Researcher: The target is an antibiotic biosynthesis monooxygenase from Acidovorax sp.: MPANHAKTHRATARFRIDKFAAPTPAVDEFVAQMKHLQTTLQAQPGCTHAAVLTDLGGPGRFNVLTWVEWQDQASVDAAAAVMQKQFASSGFDPKAFMQRLGVDGDLGVYAAV

The starting antibody Fv is: VH: QVQLVQSGAEVKKPGSSVKVSCKASGGTYSSYLTSWVRQAPGQGLEWMGWINPLYGVPNYAQKFQGRVIITADESSNTAYMELNSLKSEDTAVYYCAKDIGSYSDDSGYYTSEYSVIWGQGTMVTVSS VL: DIVLTQTPLSLPVSLGDQASISCRSSQSLLGYNFFIYLHWYLQKPGQSPKLLIYKASNRASGVPDRFSGSGSGTDFTLKISRVEAEDLGVYFCSQDLLFSPETFGAGTKLELK

In silico complex, binder last:
Amino acid sequence: MPANHAKTHRATARFRIDKFAAPTPAVDEFVAQMKHLQTTLQAQPGCTHAAVLTDLGGPGRFNVLTWVEWQDQASVDAAAAVMQKQFASSGFDPKAFMQRLGVDGDLGVYAAV
Amino acid sequence: QVQLVQSGAEVKKPGSSVKVSCKASGGTYSSYLTSWVRQAPGQGLEWMGWINPLYGVPNYAQKFQGRVIITADESSNTAYMELNSLKSEDTAVYYCAKDIGSYSDDSGYYTSEYSVIWGQGTMVTVSS
Amino acid sequence: DIVLTQTPLSLPVSLGDQASISCRSSQSLLGYNFFIYLHWYLQKPGQSPKLLIYKASNRASGVPDRFSGSGSGTDFTLKISRVEAEDLGVYFCSQDLLFSPETFGAGTKLELK
Repeated sequence: MPANHAKTHRATARFRIDKFAAPTPAVDEFVAQMKHLQTTLQAQPGCTHAAVLTDLGGPGRFNVLTWVEWQDQASVDAAAAVMQKQFASSGFDPKAFMQRLGVDGDLGVYAAV
Repeated sequence: QVQLVQSGAEVKKPGSSVKVSCKASGGTYSSYLTSWVRQAPGQGLEWMGWINPLYGVPNYAQKFQGRVIITADESSNTAYMELNSLKSEDTAVYYCAKDIGSYSDDSGYYTSEYSVIWGQGTMVTVSS
Repeated sequence: DIVLTQTPLSLPVSLGDQASISCRSSQSLLGYNFFIYLHWYLQKPGQSPKLLIYKASNRASGVPDRFSGSGSGTDFTLKISRVEAEDLGVYFCSQDLLFSPETFGAGTKLELK
């Protein structure tokens, strides 16, 4: 079996890779909440990977990164619809949370080439 | 019943500066940002920036970068917007605004209906 | 910056008419966080803006049920089922997507024929 046949789906894969600058006093609370959200996202159909990463002390301004992989755009769209209903009923607002903690960030969505 | 009360109208000359205050009073609220928005006569709304008073770090719209200074005094529940090097195009009503709701401090959840409270506006007229 | 395009810019009505106002965003406001950060305001002459609809479809406190908001992604609609005299004024859509500058639509003037 050619090594690349299991990877024929990577052209449809979607990657959400967000970078955050969390103030030092807020880092632990921010990371804990991001791990909780990633667990929720990872349970959605079509989510193939989720991780929270921390900076190893480089000079850049971003110290936390979140990584979520999806099988295809349809999986992203379906998850968005489900999560939007769930968030509406639970009252969680990531904007309010990040504003309280003073977190700034750079959000990104990517496809494999 | 949170209210935002802004400082009074000002008439300024080109090249000068203006500093508008916005004091939050009344009721109980949770809000971590004060936003500043202006509206020139007969025009739409234009966002200028916001500040998180907990960390004192402002965020400015690119158009105003270098001319605007947004600050906050947490002890008096007052935010300030200073606009420098005034031009006639800066003639506008300047508003402050805050999101109002109950938030859980531990998780970012809120449990009451969301609202946005606006100050009454401060007219700044720039003329020779 | 995210551009919000409102149509129409002027909407002449008779009292009791239905009214519909469109707001189109230059990019998705459903974003990567599963929240819709699209809001609607009414501004009457000499007054501050007042929030009508938040997060695309939720009526603010005290807003009559003749107001409704809908939409997803980039296309949003505010509807008034029966226009009353107190509804006249300028309607703005706004967006405050996380980590982006806030922006506003140019406004739609709802006025008597």

Where does it sit?

Modeller: Against target helices containing F87 and K95 to R100, and strands containing F20 and L107. Antibody residues carry HC or LC, for heavy or light chain, while bare residues are the target's. Numbering is sequential along each chain. All structures and binding effects here are computed from a model of the interface, not measured.

Researcher: What does HC G108->V/HC Y110->H/LC Y32->F/LC F99->N do?

Modeller: It brings a large predicted loss. HC G108 and LC Y32 only graze the target at the start, but HC Y110 rests on G91 and D93, and LC F99 lies against F20, M98, D104, G105 and L107. The variant has no reliable pose, and no single mutation can be blamed.

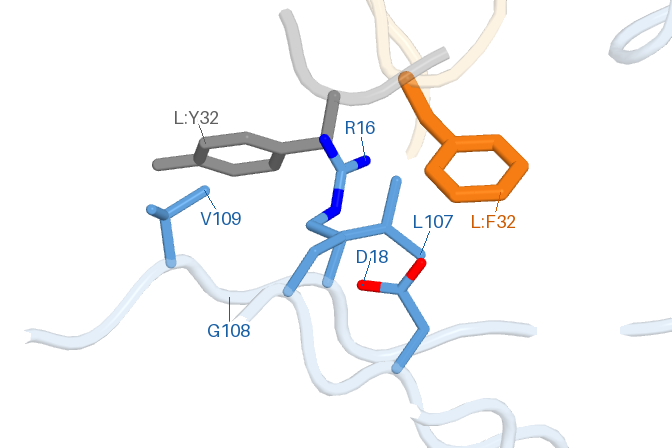
LC Y32->F near R16 and L107, with the old side chain gray, the new one orange and target residues blue. Dashes in these pictures mark polar contacts in a single prediction; a bond that most other predictions lack is treated as absent in the text.

Researcher: And LC F99->M alone?

Modeller: Predicted affinity falls sharply, and the placement becomes uncertain. Methionine is still hydrophobic, so this CDR-L3 position probably needs a flat, rigid ring against the target's strands.

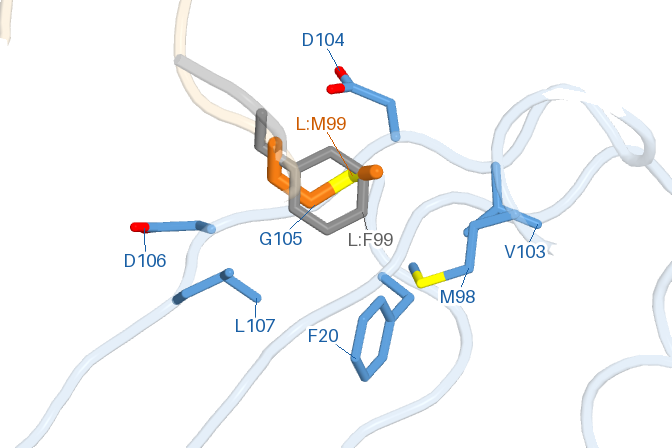
LC F99->M beside F20, M98 and L107.

Researcher: What about HC S107->T/HC S115->E, in CDR-H3?

Modeller: Predicted binding is about the same. Either residue at HC 107 just brushes F92, F97 and R100, and neither at HC 115 makes steady contact. The starting design remains the template.

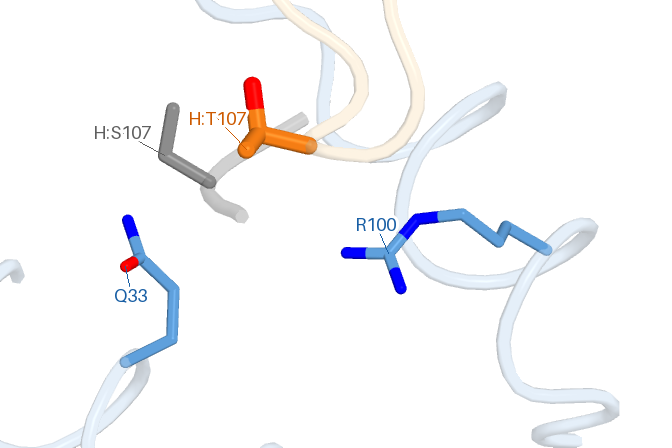
HC S107->T near Q33 and R100.

Researcher: And HC S107->T by itself?

Modeller: The predicted effect is neutral. Threonine skims F97 and R100, so its extra methyl apparently has little to grip.

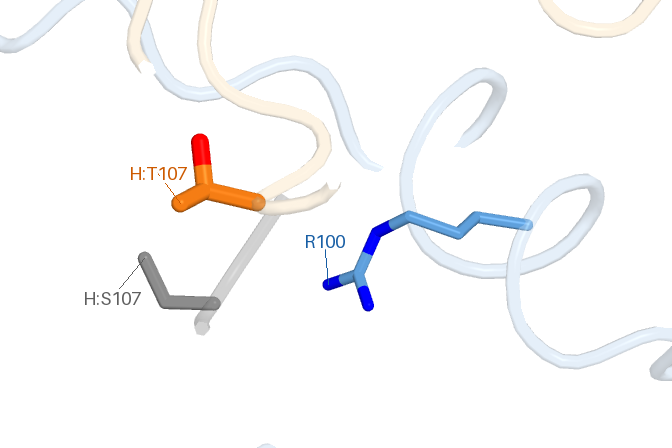
HC S107->T near R100, with the old binder overlaid on the new pose.

Researcher: How does HC Y110->F/LC L98->R fare?

Modeller: It is predicted to bind far worse, with no dependable pose. LC L98, in CDR-L3, normally leans on K95 and M98. Arginine would put positive charge beside that lysine, although the hydroxyl removed from HC Y110 could also matter.

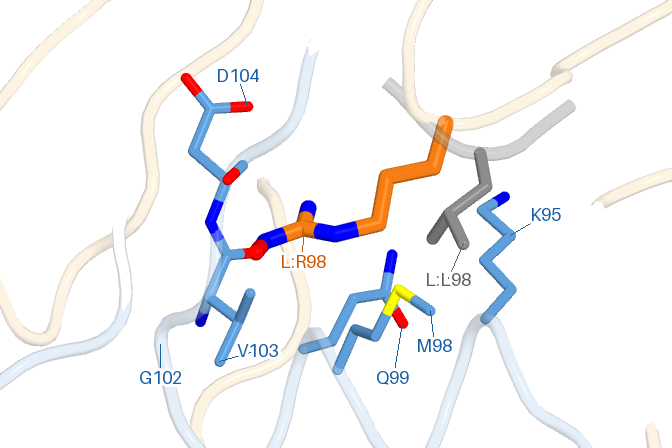
LC L98->R near K95 and M98.

Researcher: What happens with HC Y55->L/HC Y103->R/HC S104->N/LC F34->P?

Modeller: Predicted affinity hardly moves. In CDR-H2, HC L55 keeps P23 and G102 but loses L101. HC R103 loosens on A96, and HC 104 stays clear. In CDR-L1, proline gives up the phenylalanine's contacts with L41, A79, A80 and M83, touching F87 and P94. The contacts don't explain why this costs so little.

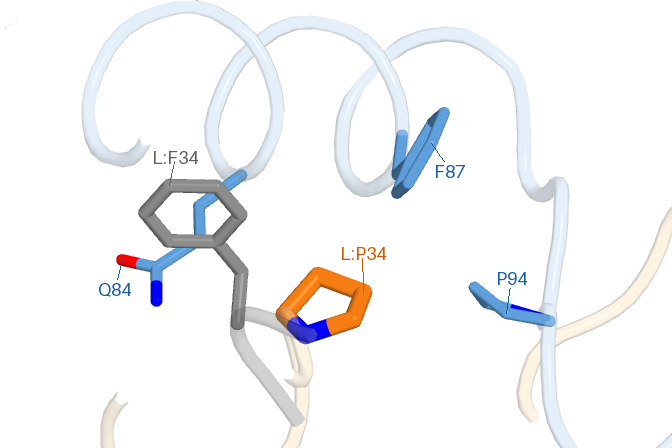
LC F34->P near F87 and P94, with the old binder overlaid on the new pose.

Researcher: And HC L33->Y/HC Y109->H/LC N33->R/LC L98->E?

Modeller: The predicted effect is negative, and the pose is unresolved. The mutations alter HC L33 on Q99, HC Y109 on S90 to F92, LC N33 near F87, and LC L98. Glutamate might complement K95, but would suit the nonpolar M98 poorly.

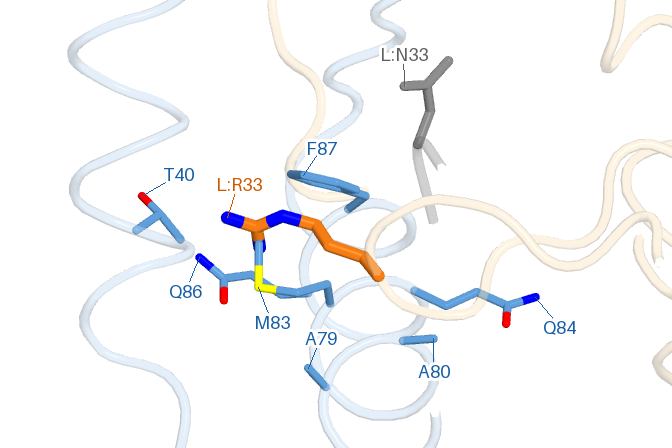
LC N33->R near M83 and F87, with the variant overlaid on the template's pose.

Researcher: What about HC G108->R/LC I36->R?

Modeller: That is a predicted loss. In the template, HC G108 sits close to D93, A96 and F97, and LC I36 contacts Q84. Long, charged side chains may not fit, though no trustworthy pose shows this.

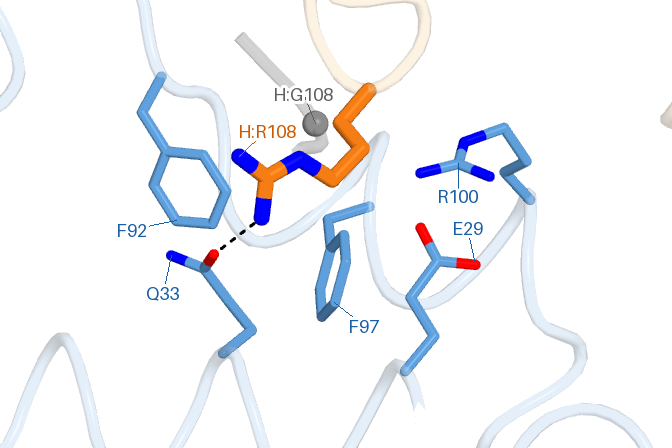
HC G108->R near E29, F97 and R100.

Researcher: What does LC Y32->G/LC N33->S/LC F34->Y/LC F35->G do to CDR-L1?

Modeller: Predicted affinity drops steeply, leaving no clear pose. The glycines remove aromatic rings, including that of LC F35 against F87, F92 and D93, and may make the loop too flexible. The individual effects can't be separated.

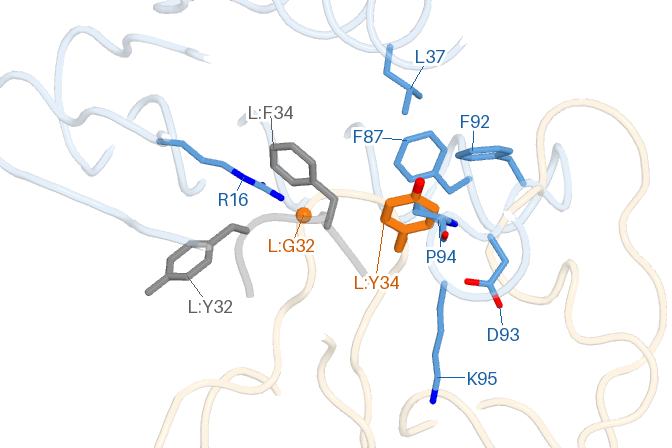
LC F34->Y/LC Y32->G near R16, L37 and F87, with the variant overlaid on the template's pose.

Researcher: And HC Y55->I/HC D106->V/LC Y32->K/LC F99->H?

Modeller: The design is predicted to bind much worse and cannot be placed reliably. Histidine keeps a ring at LC 99, but a smaller, polar one, likely ill suited to F20 and L107. Lysine at LC 32 could also repel R16.

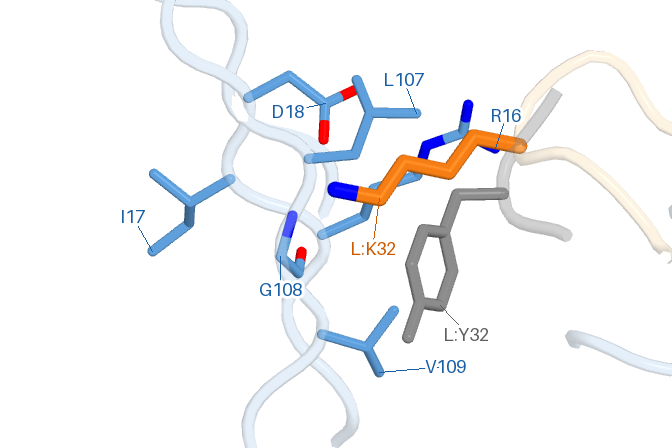
LC Y32->K near R16 and D18, with the variant overlaid on the template's pose.

Researcher: How about HC S104->T/HC G108->S/LC L30->M/LC F99->L?

Modeller: The predicted loss is large, with no settled pose. Leucine at LC 99 is nonpolar but lacks the ring, echoing methionine. Changing HC G108, or LC L30 against A80, may contribute too.

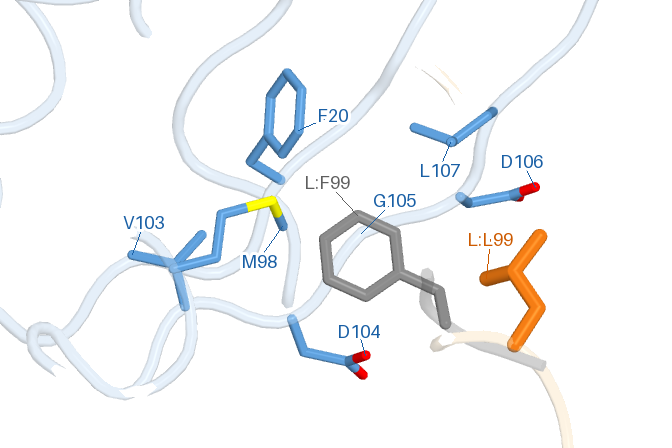
LC F99->L beside F20, M98 and L107.

Researcher: What comes of HC S31->N/HC G101->L?

Modeller: Predicted affinity rises, and this becomes the template. HC 31 stays out of contact, while the leucine in CDR-H3 reaches A96, plausibly filling space that glycine leaves empty. Elsewhere, HC S107 gains a backbone hydrogen bond to R100 and HC Y109 hydrogen-bonds to E29, while HC Y110 and LC Y37 lose interactions with D93. Neither mutation appears alone, so the credit is shared.

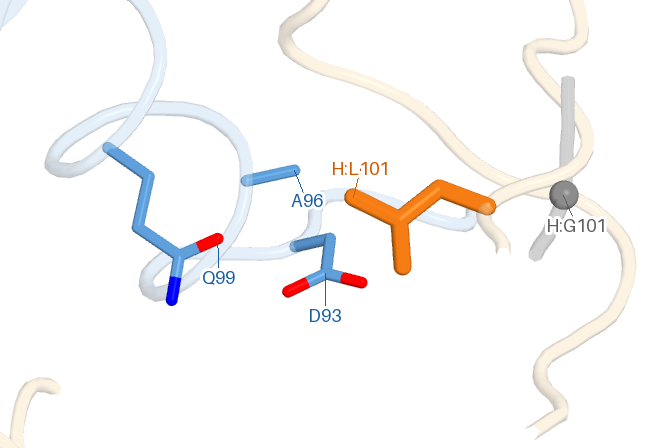
HC G101->L near D93, A96 and Q99.

Researcher: And HC Y55->H/HC D106->W/HC Y109->N/LC F99->H?

Modeller: The predicted effect is strongly negative, with the pose in doubt. Besides LC F99, this replaces tyrosines that hydrogen-bond in the template: HC Y55 to the L101 backbone, and HC Y109 to E29. The latter also covers Q33, F92 and F97, a span asparagine is probably too short for.

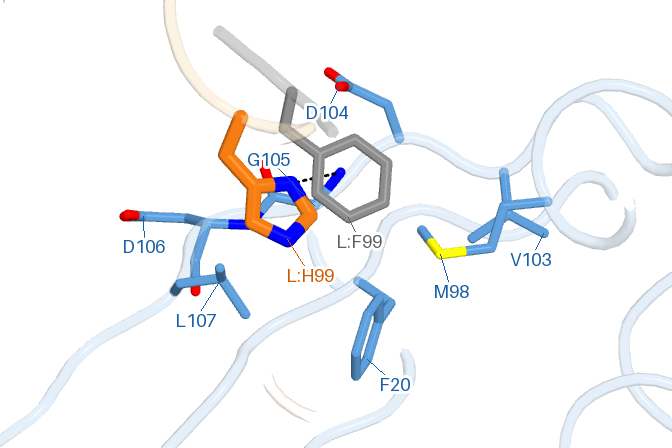
LC F99->H beside F20, M98 and L107.

Researcher: What about HC Y55->I/HC S107->A/HC Y110->H/LC L98->D?

Modeller: It is predicted to bind worse. HC I55 retains only G102, HC H110 loses S90, and LC D98 keeps K95 but loses P94 and M98. HC A107 preserves the backbone bond to R100. The salt bridge from HC D99 to K95 also disappears. Thinner packing is a likely cause.

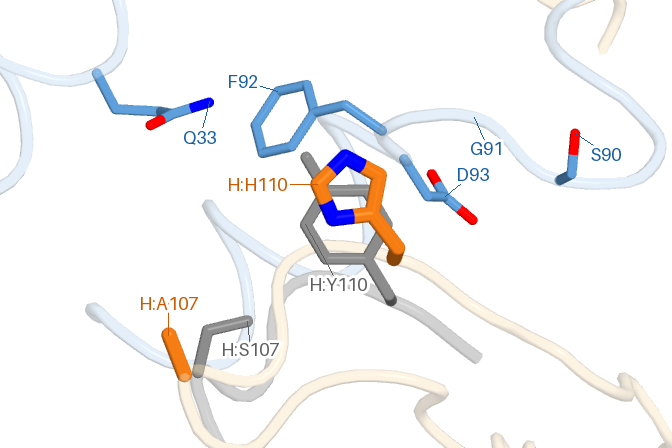
HC Y110->H/HC S107->A near Q33, G91 and F92.

Researcher: And LC N33->S alone?

Modeller: That gives a predicted gain and is carried forward. Asparagine presses on F87, whereas serine only brushes R16, F87 and P94. The smaller side chain may let CDR-L1 resettle: LC Y32 gains a backbone hydrogen bond to R16 and LC L30 reaches Q84. HC Y55 also bonds to the R100 backbone. In exchange, LC Y32 leaves M34 and M98, and the HC D99 salt bridge is lost.

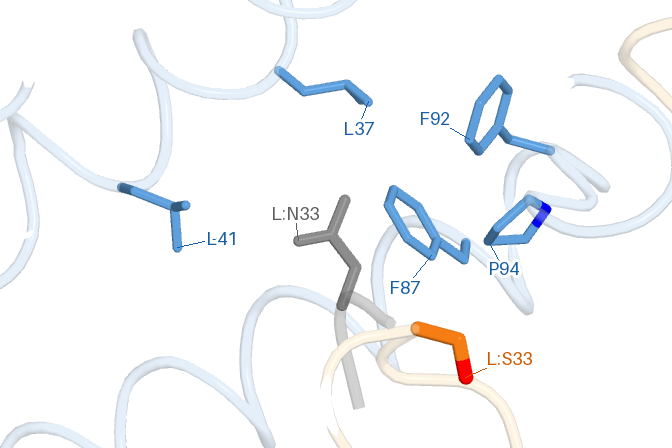
LC N33->S near L37, F87 and P94.

Researcher: What does HC L33->N/HC T111->S/LC F34->Y/LC F35->I do?

Modeller: The predicted effect is positive, making this the template. The pose shifts. LC Y34 leaves F87 but keeps R16, L41, A80 and M83, and adds packing and a hydrogen bond with W70. LC I35 holds F87 and P94 and adds Q84. HC N33 loosens on Q99, and HC S111 gives up hydrogen bonds to G91 and D93. A better CDR-L1 fit may outweigh those losses.

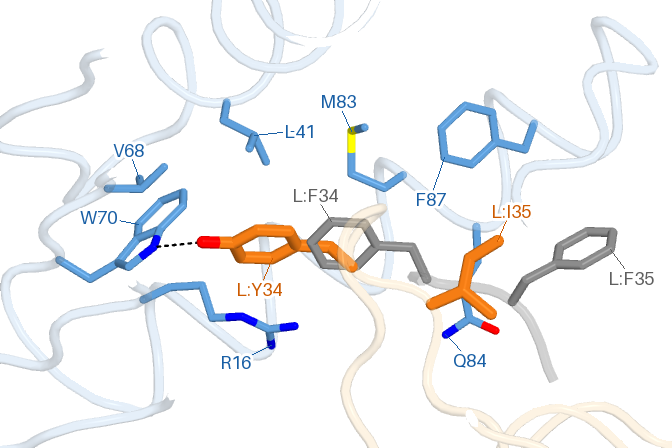
LC F34->Y/LC F35->I near L41, W70 and F87.

Researcher: And HC S107->T/HC V116->I/LC A56->V/LC S100->R?

Modeller: It is predicted to bind better and is kept. None of these positions steadily touches the target, before or after. Elsewhere, HC Y32 meets A96, HC L54 meets R100 and HC N52 hydrogen-bonds to the Q99 backbone, while HC W50 leaves Q99 and LC S72 loses its bond to D77. Any effect seems indirect.

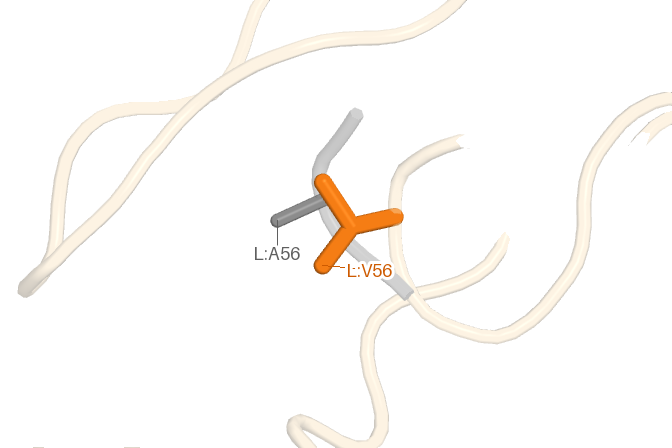
LC A56->V, with no target residue close enough to draw.

Researcher: Which design is best overall?

Modeller: That last one, predicted to bind far better than the start, with a confidently modelled interface: VH: QVQLVQSGAEVKKPGSSVKVSCKASGGTYSNYNTSWVRQAPGQGLEWMGWINPLYGVPNYAQKFQGRVIITADESSNTAYMELNSLKSEDTAVYYCAKDILSYSDDTGYYSSEYSIIWGQGTMVTVSS VL: DIVLTQTPLSLPVSLGDQASISCRSSQSLLGYSYIIYLHWYLQKPGQSPKLLIYKVSNRASGVPDRFSGSGSGTDFTLKISRVEAEDLGVYFCSQDLLFRPETFGAGTKLELK

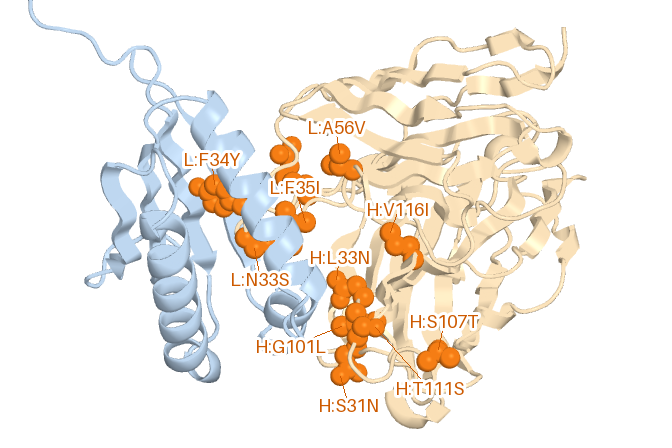
The final complex, with the target pale blue, the binder pale orange and side chains that differ from the start as orange spheres.

Researcher: So what does this target want from a binder?

Modeller: The predictions most clearly favor phenylalanine at LC 99, against F20, M98 and L107, with leucine at LC 98 on K95 and M98. In CDR-L1 they favor tyrosine at LC 32 among F20, M34 and L37, a small serine at LC 33, tyrosine at LC 34 bonding to W70, and isoleucine at LC 35 on F87 and P94.

In the final model, HC D99 and LC D96 form salt bridges with K95, HC Y32 and HC L101 meet D93, and HC N52 and HC Y55 hydrogen-bond to the backbone of Q99 and R100.

The predictions argue against replacing LC F99 and, less firmly because those mutations come in groups, against charge at LC 98, replacing HC G108, or swapping CDR-L1 rings for glycine.